Mutating a nanobody against a putative quinol monooxygenase

The target is a putative quinol monooxygenase from Ensifer: MSKTFYQVIAYYHSKPGCGDAVEARLHELAMASRAESGNIAYAFYRSPENTDHFAILEEYVDEAAFGAHRCSAHFQTIALEKIVPMLETRNVKGFVCSR

The starting nanobody, numbered sequentially along its chain, is: QVQLVESGGGLVQAGGSLRLSCAASGITISDYYMAWYRQDPGKQRALVARIAFNGSTIYDDSVKGRFTISRDNAKNTVHLQMNSLKPEDTAVYYCNALNDENLRNYWGQGTQVTVSS

All structures and outcomes here are computed, with each mutation's effect inferred from how a predictive model rates the interface, and nothing is measured.

The first mutant combines Ser56→Ile in CDR2 with Leu103→Asp in CDR3, and predicted binding is improved. Ser56 hydrogen-bonds to the target's Gln76 and Cys71 backbone, whereas isoleucine packs against Cys71 and Ser72 and bonds to Gln76 through its own backbone. Asp103 trades leucine's contacts with the target's Val84, Thr89 and Arg90 for a salt bridge to Arg90, which the binder's Asp100 gives up. Either mutation could be responsible, and both enter the running best.

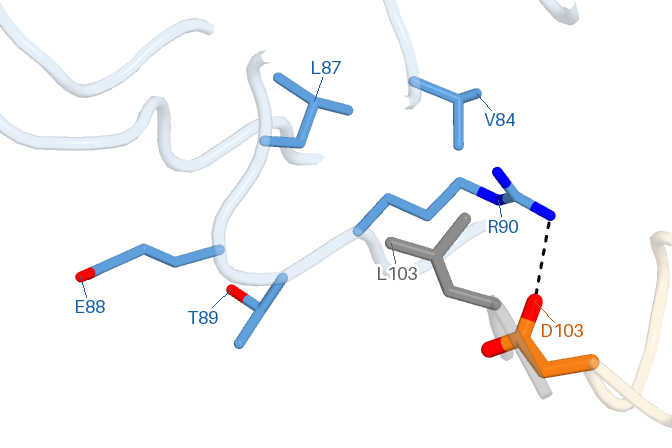
Leu103→Asp beside target Val84, Thr89 and Arg90, with the old side chain gray, the new one orange and the target's residues blue. Here and below, any dashes link polar atoms that lie close in one sampled model; some don't hold up in repeat predictions, and the text doesn't count them.

With Phe53→Leu and Ile56→Ala, both in CDR2, predicted binding is greatly reduced. Phe53 rests against the target's Arg70 and Cys71, which leucine hardly reaches, and Ala56 only grazes Cys71 and Gln76. The smaller side chains probably leave this helical surface poorly covered.

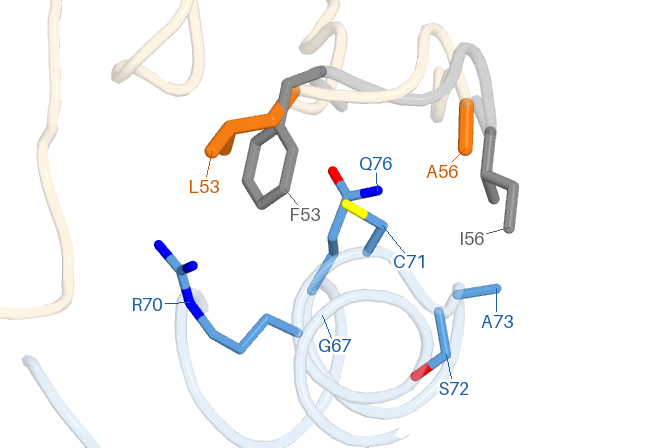
Phe53→Leu and Ile56→Ala near target Arg70, Cys71, Ser72 and Gln76.

Pairing Phe53→Tyr with Asp100→Glu reduces predicted binding. Tyrosine keeps the ring's contacts and adds a hydrogen bond to the target's Arg70. Like aspartate, Glu100 forms a salt bridge with Arg70 and a backbone hydrogen bond to the target's Arg90, and it also reaches Leu80. However, the binder's Asp103 loses its bridge to Arg90, which may outweigh these additions.

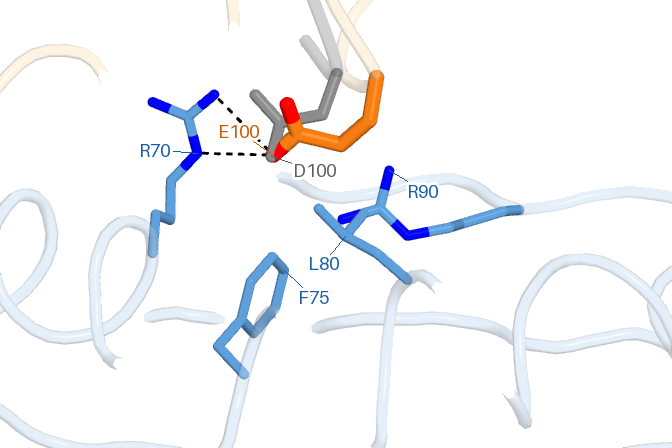
Asp100→Glu among target Arg70, Phe75, Leu80 and Arg90.

The next mutant carries Tyr33→Leu in CDR1 and Asp103→Trp, and predicted binding is sharply reduced. Tyr33 hydrogen-bonds to the target's Arg70 backbone and lies against Gln76 and Leu80, while leucine retains only Gln76. Trp103 touches the target's Val84 and Arg90 but cannot form a salt bridge. Two polar anchors disappear together, so their costs cannot be separated.

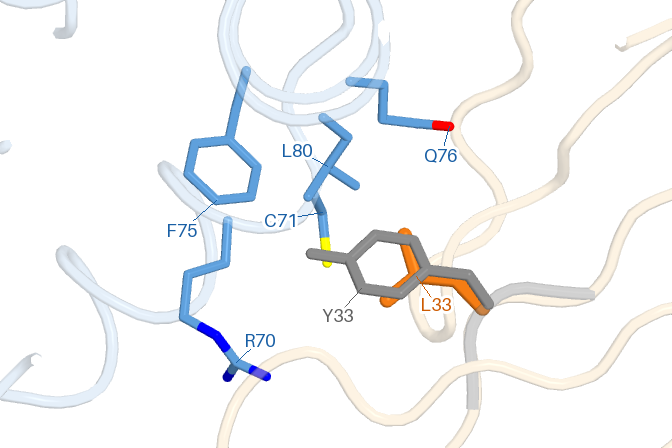
Tyr33→Leu facing target Arg70, Gln76 and Leu80.

Predicted binding is reduced by Asn54→Pro in CDR2. Asparagine sits against the target's Cys71, which proline scarcely touches. Contacts also shift elsewhere: the binder's Asn99 gains a backbone hydrogen bond to the target's Arg90, while Asp103 loses its salt bridge and Ile58 leaves the target's Thr77. Proline's rigid backbone may alter how the nanobody settles.

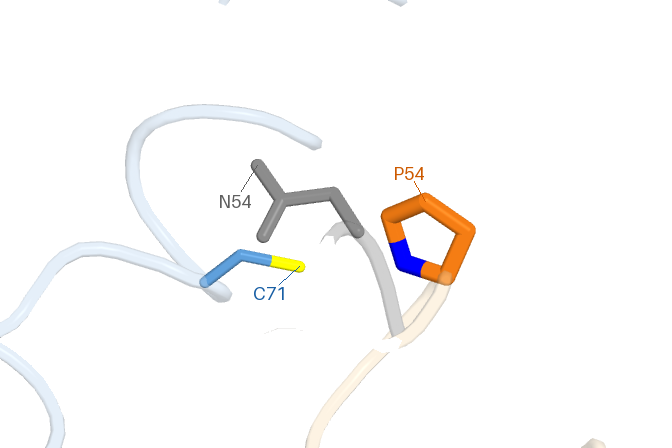
Asn54→Pro next to target Cys71.

At the same position, Asn54→Gly improves predicted binding. Glycine also makes almost no contact with the target's Cys71, so contacts do not explain the gain. Given the proline result, the loop may benefit from backbone freedom here. Gly54 joins the running best.

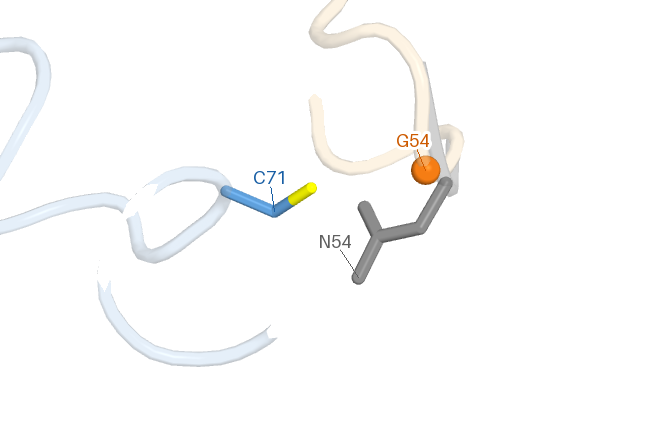
Asn54→Gly next to target Cys71.

Asp100→Gln on its own leaves predicted binding greatly reduced. Glutamine touches and hydrogen-bonds to the target's Arg70, but the salt bridge and the backbone bond to Arg90 are gone. The binder's Tyr33 and Glu101 also lose some packing. A neutral amide seems a poor substitute for an acid near these two arginines.

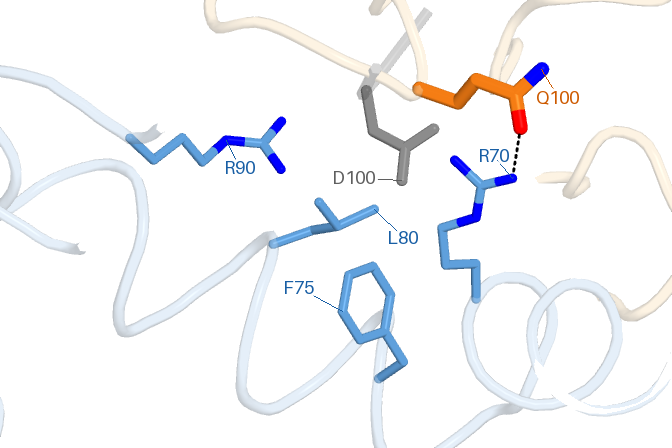
Asp100→Gln among target Arg70, Phe75, Leu80 and Arg90.

Gly54→Asn and Ile56→Ser restore the starting CDR2, and predicted binding is much reduced. Asn54 again rests on the target's Cys71, and Ser56 bonds to the Cys71 backbone, but isoleucine's packing and its backbone bond to Gln76 are lost. A new hydrogen bond from the binder's Tyr37 to the target's Glu81 does not appear to compensate.

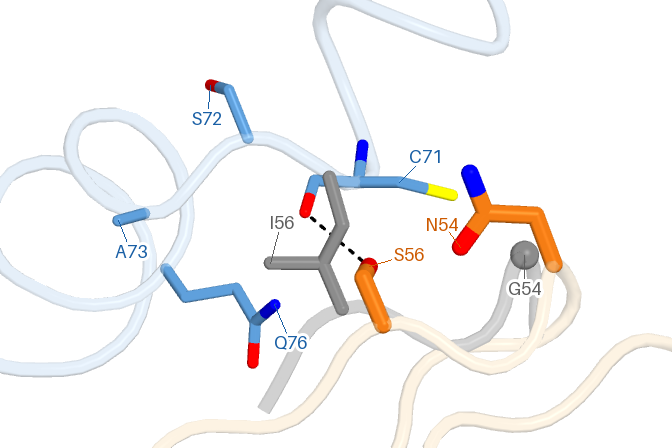
Gly54→Asn and Ile56→Ser near target Cys71, Ser72 and Gln76.

When Ile56→Ser comes with Asp31→Glu in CDR1, predicted binding is again greatly reduced. Neither acid at position 31 holds a steady contact with the target, making position 56 the likelier cause. Serine hydrogen-bonds to both Gln76 and the Cys71 backbone on the target, yet this seems worth less than a nonpolar side chain covering Cys71 and Ser72.

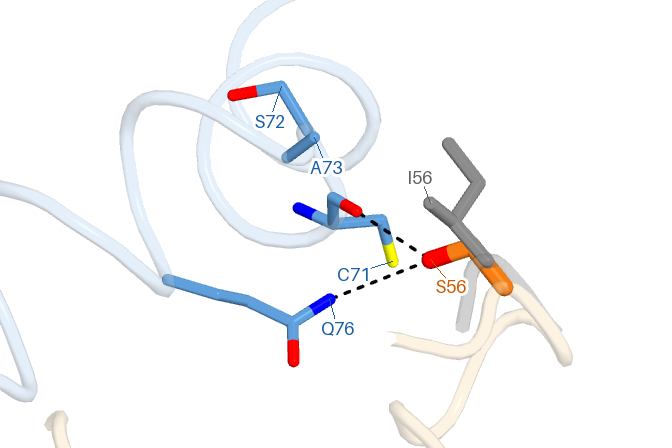
Ile56→Ser beside target Cys71, Ser72, Ala73 and Gln76.

Ile56→Phe together with Asp100→Lys strongly reduces predicted binding. The model cannot place this mutant reliably, so its contacts are unknown. Lysine puts a positive charge where aspartate pairs with the target's Arg70, and phenylalanine may be too bulky for isoleucine's place against Cys71 and Ser72.

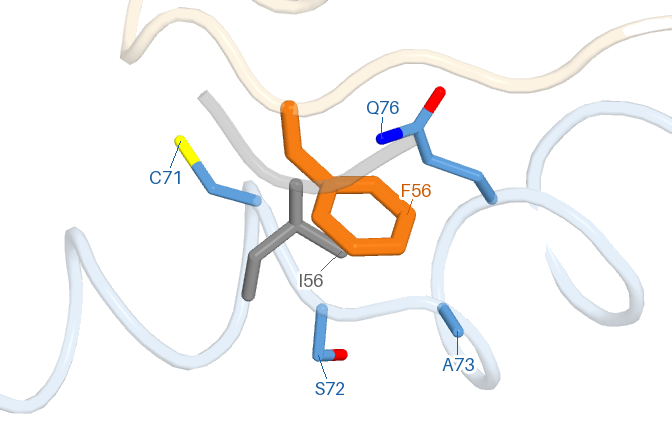
Ile56→Phe near target Cys71, Ser72, Ala73 and Gln76.

For Ile56→Ser with Ile58→Val, also in CDR2, predicted binding is far below the running best. Serine once more replaces packing with hydrogen bonds. Val58 keeps isoleucine's contacts with the target's Gln76 and Thr77 but falls short of Ala73. Since the other serine mutants fare similarly, valine's own effect is unclear.

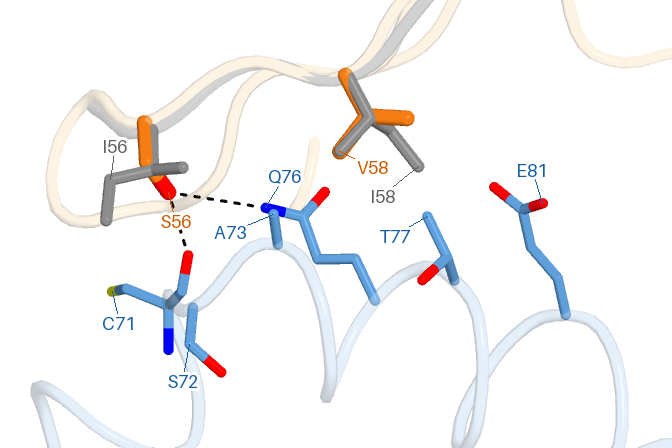
Ile56→Ser and Ile58→Val along target Cys71, Ala73, Gln76 and Thr77.

Phe53→Trp and Asp100→Trp bring a large reduction in predicted binding. Trp53 touches the target's Arg70 and Cys71, as phenylalanine does. Trp100 spreads over the target's Phe75, Leu80, Val84 and Arg90 and keeps the backbone bond, but gives up the Arg70 salt bridge. Extra nonpolar contact apparently cannot replace that charge pair, though Trp53 may share the cost.

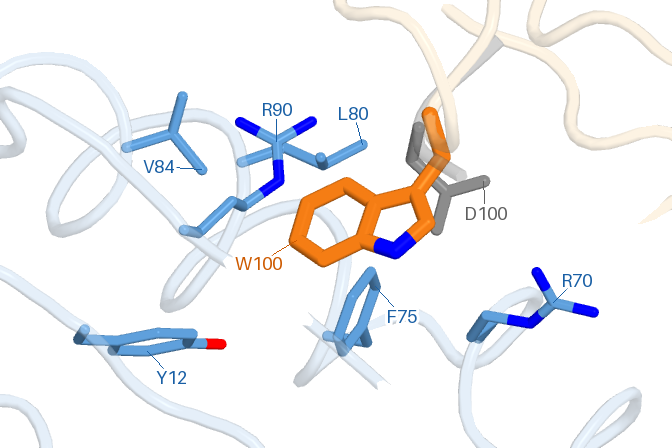
Asp100→Trp among target Arg70, Phe75, Leu80, Val84 and Arg90.

With Ile58→Glu and Asp100→Asn, predicted binding is steeply reduced, and no dependable binding arrangement emerges. Glutamate introduces charge where isoleucine lies against the target's Ala73, Gln76 and Thr77. Asparagine keeps aspartate's shape but lacks the charge that pairs with Arg70. Either could account for the loss.

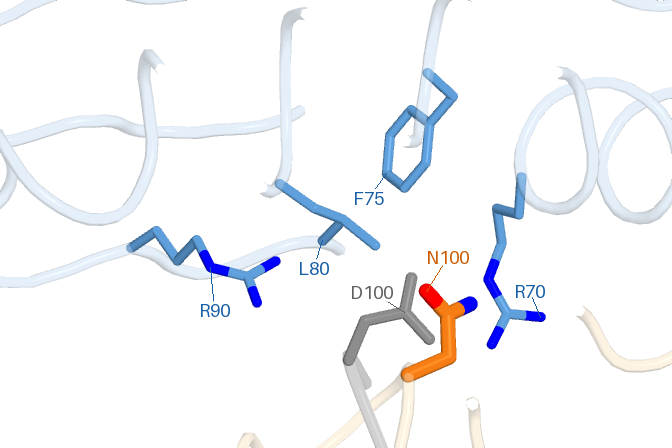
Asp100→Asn, overlaid on the earlier design's pose, near target Arg70 and Arg90.

Combining Tyr33→Asn with Asp100→Arg also greatly reduces predicted binding, leaving the nanobody's placement uncertain. Asparagine is probably too short to reproduce tyrosine's reach to the target's Arg70 backbone and Leu80. Arginine at position 100 would be expected to repel the target's Arg70 and Arg90.

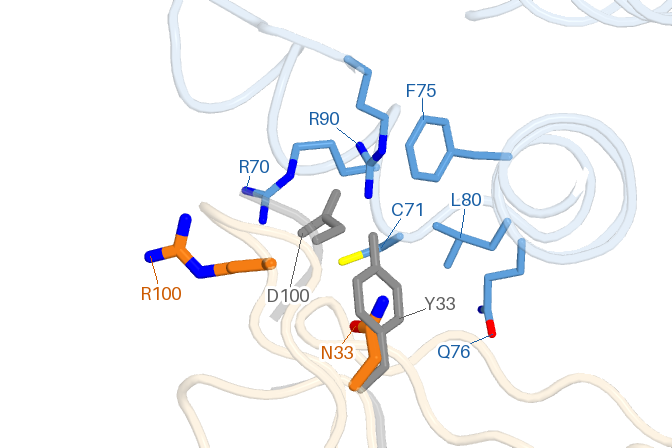
Tyr33→Asn and Asp100→Arg, overlaid on the earlier design's pose, near target Arg70, Gln76, Leu80 and Arg90.

Ile56→Val with Glu101→Leu in CDR3 improves predicted binding. Valine preserves isoleucine's contacts and also touches the target's Ala73. Leu101 surrenders glutamate's salt bridge to the target's Arg70 but still lies against it, and reaches Phe66 and Val92. The binder's Tyr33 and Phe53 gain packing on the target's Arg70 and Gly67, respectively. With Asp100 still paired to Arg70, a nonpolar neighbor may be more useful than a second acid, although neither mutation is tested alone. Both pass into the running best.

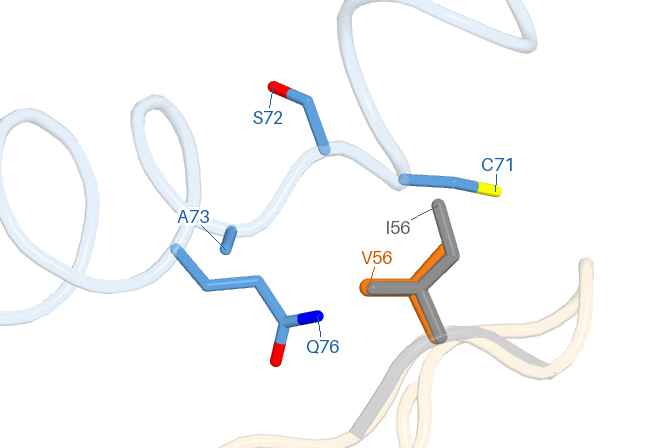
Ile56→Val beside target Cys71, Ser72, Ala73 and Gln76.

Under Ile58→His, predicted binding is greatly reduced. Histidine keeps contact with the target's Thr77 and hydrogen-bonds to Glu81, but leaves Ala73 and Gln76. The binder's Val56 also loses the target's Ser72, and its Leu98 loses Leu80. One added hydrogen bond seems poor payment for this loosened packing.

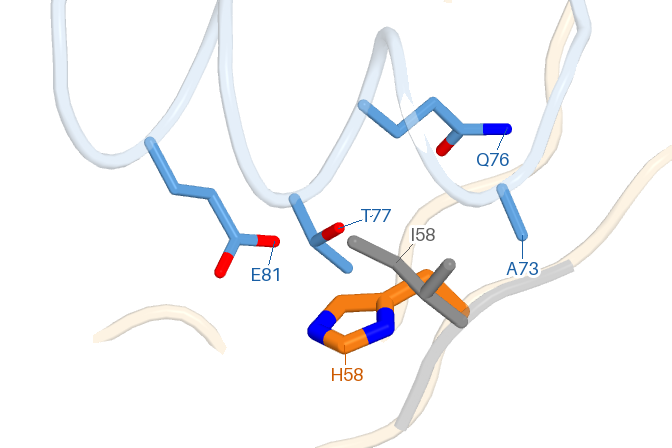
Ile58→His near target Ala73, Gln76, Thr77 and Glu81.

The best design overall carries Asn54→Gly, Ser56→Val, Glu101→Leu and Leu103→Asp. Its interface is modelled with confidence, and predicted binding is greatly improved over the start. Its sequence is: QVQLVESGGGLVQAGGSLRLSCAASGITISDYYMAWYRQDPGKQRALVARIAFGGVTIYDDSVKGRFTISRDNAKNTVHLQMNSLKPEDTAVYYCNALNDLNDRNYWGQGTQVTVSS

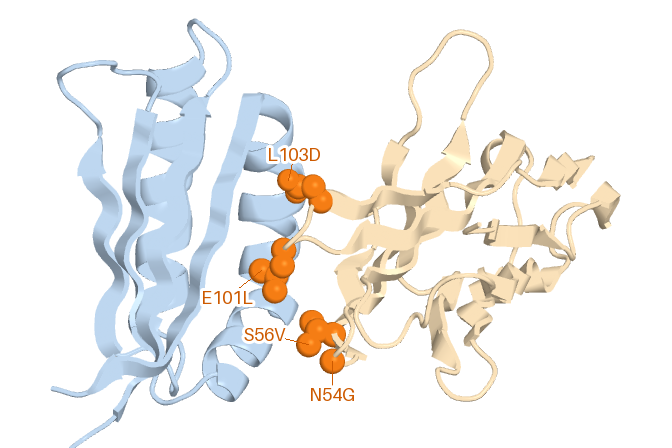
The whole final complex, with the target pale blue, the binder pale orange and the side chains that differ from the start as orange spheres.

For this target, the predictions favor close packing along the largely helical stretch from Phe66 to Glu81, with acids facing Arg70 and Arg90. On the binder, that means valine or isoleucine at 56 over the target's Cys71 and Ser72, isoleucine at 58 against Ala73, Gln76 and Thr77, and flexible glycine at 54. Aspartate at 100 pairs with the target's Arg70 and aspartate at 103 with Arg90, while leucine at 101 covers Phe66 and Val92.

The binder's Tyr33 and Phe53 appear worth keeping against the target's Arg70, though they are only changed alongside other positions. The binder's Leu47 and Arg50, which meet the target's Glu81, and its Ala52 and Leu98, which meet Cys71 and Leu80, also contribute contacts but are never varied. The predictions disfavor neutral or positive residues at binder position 100, proline at 54, and trading the nonpolar packing at 56 or 58 for side-chain hydrogen bonds.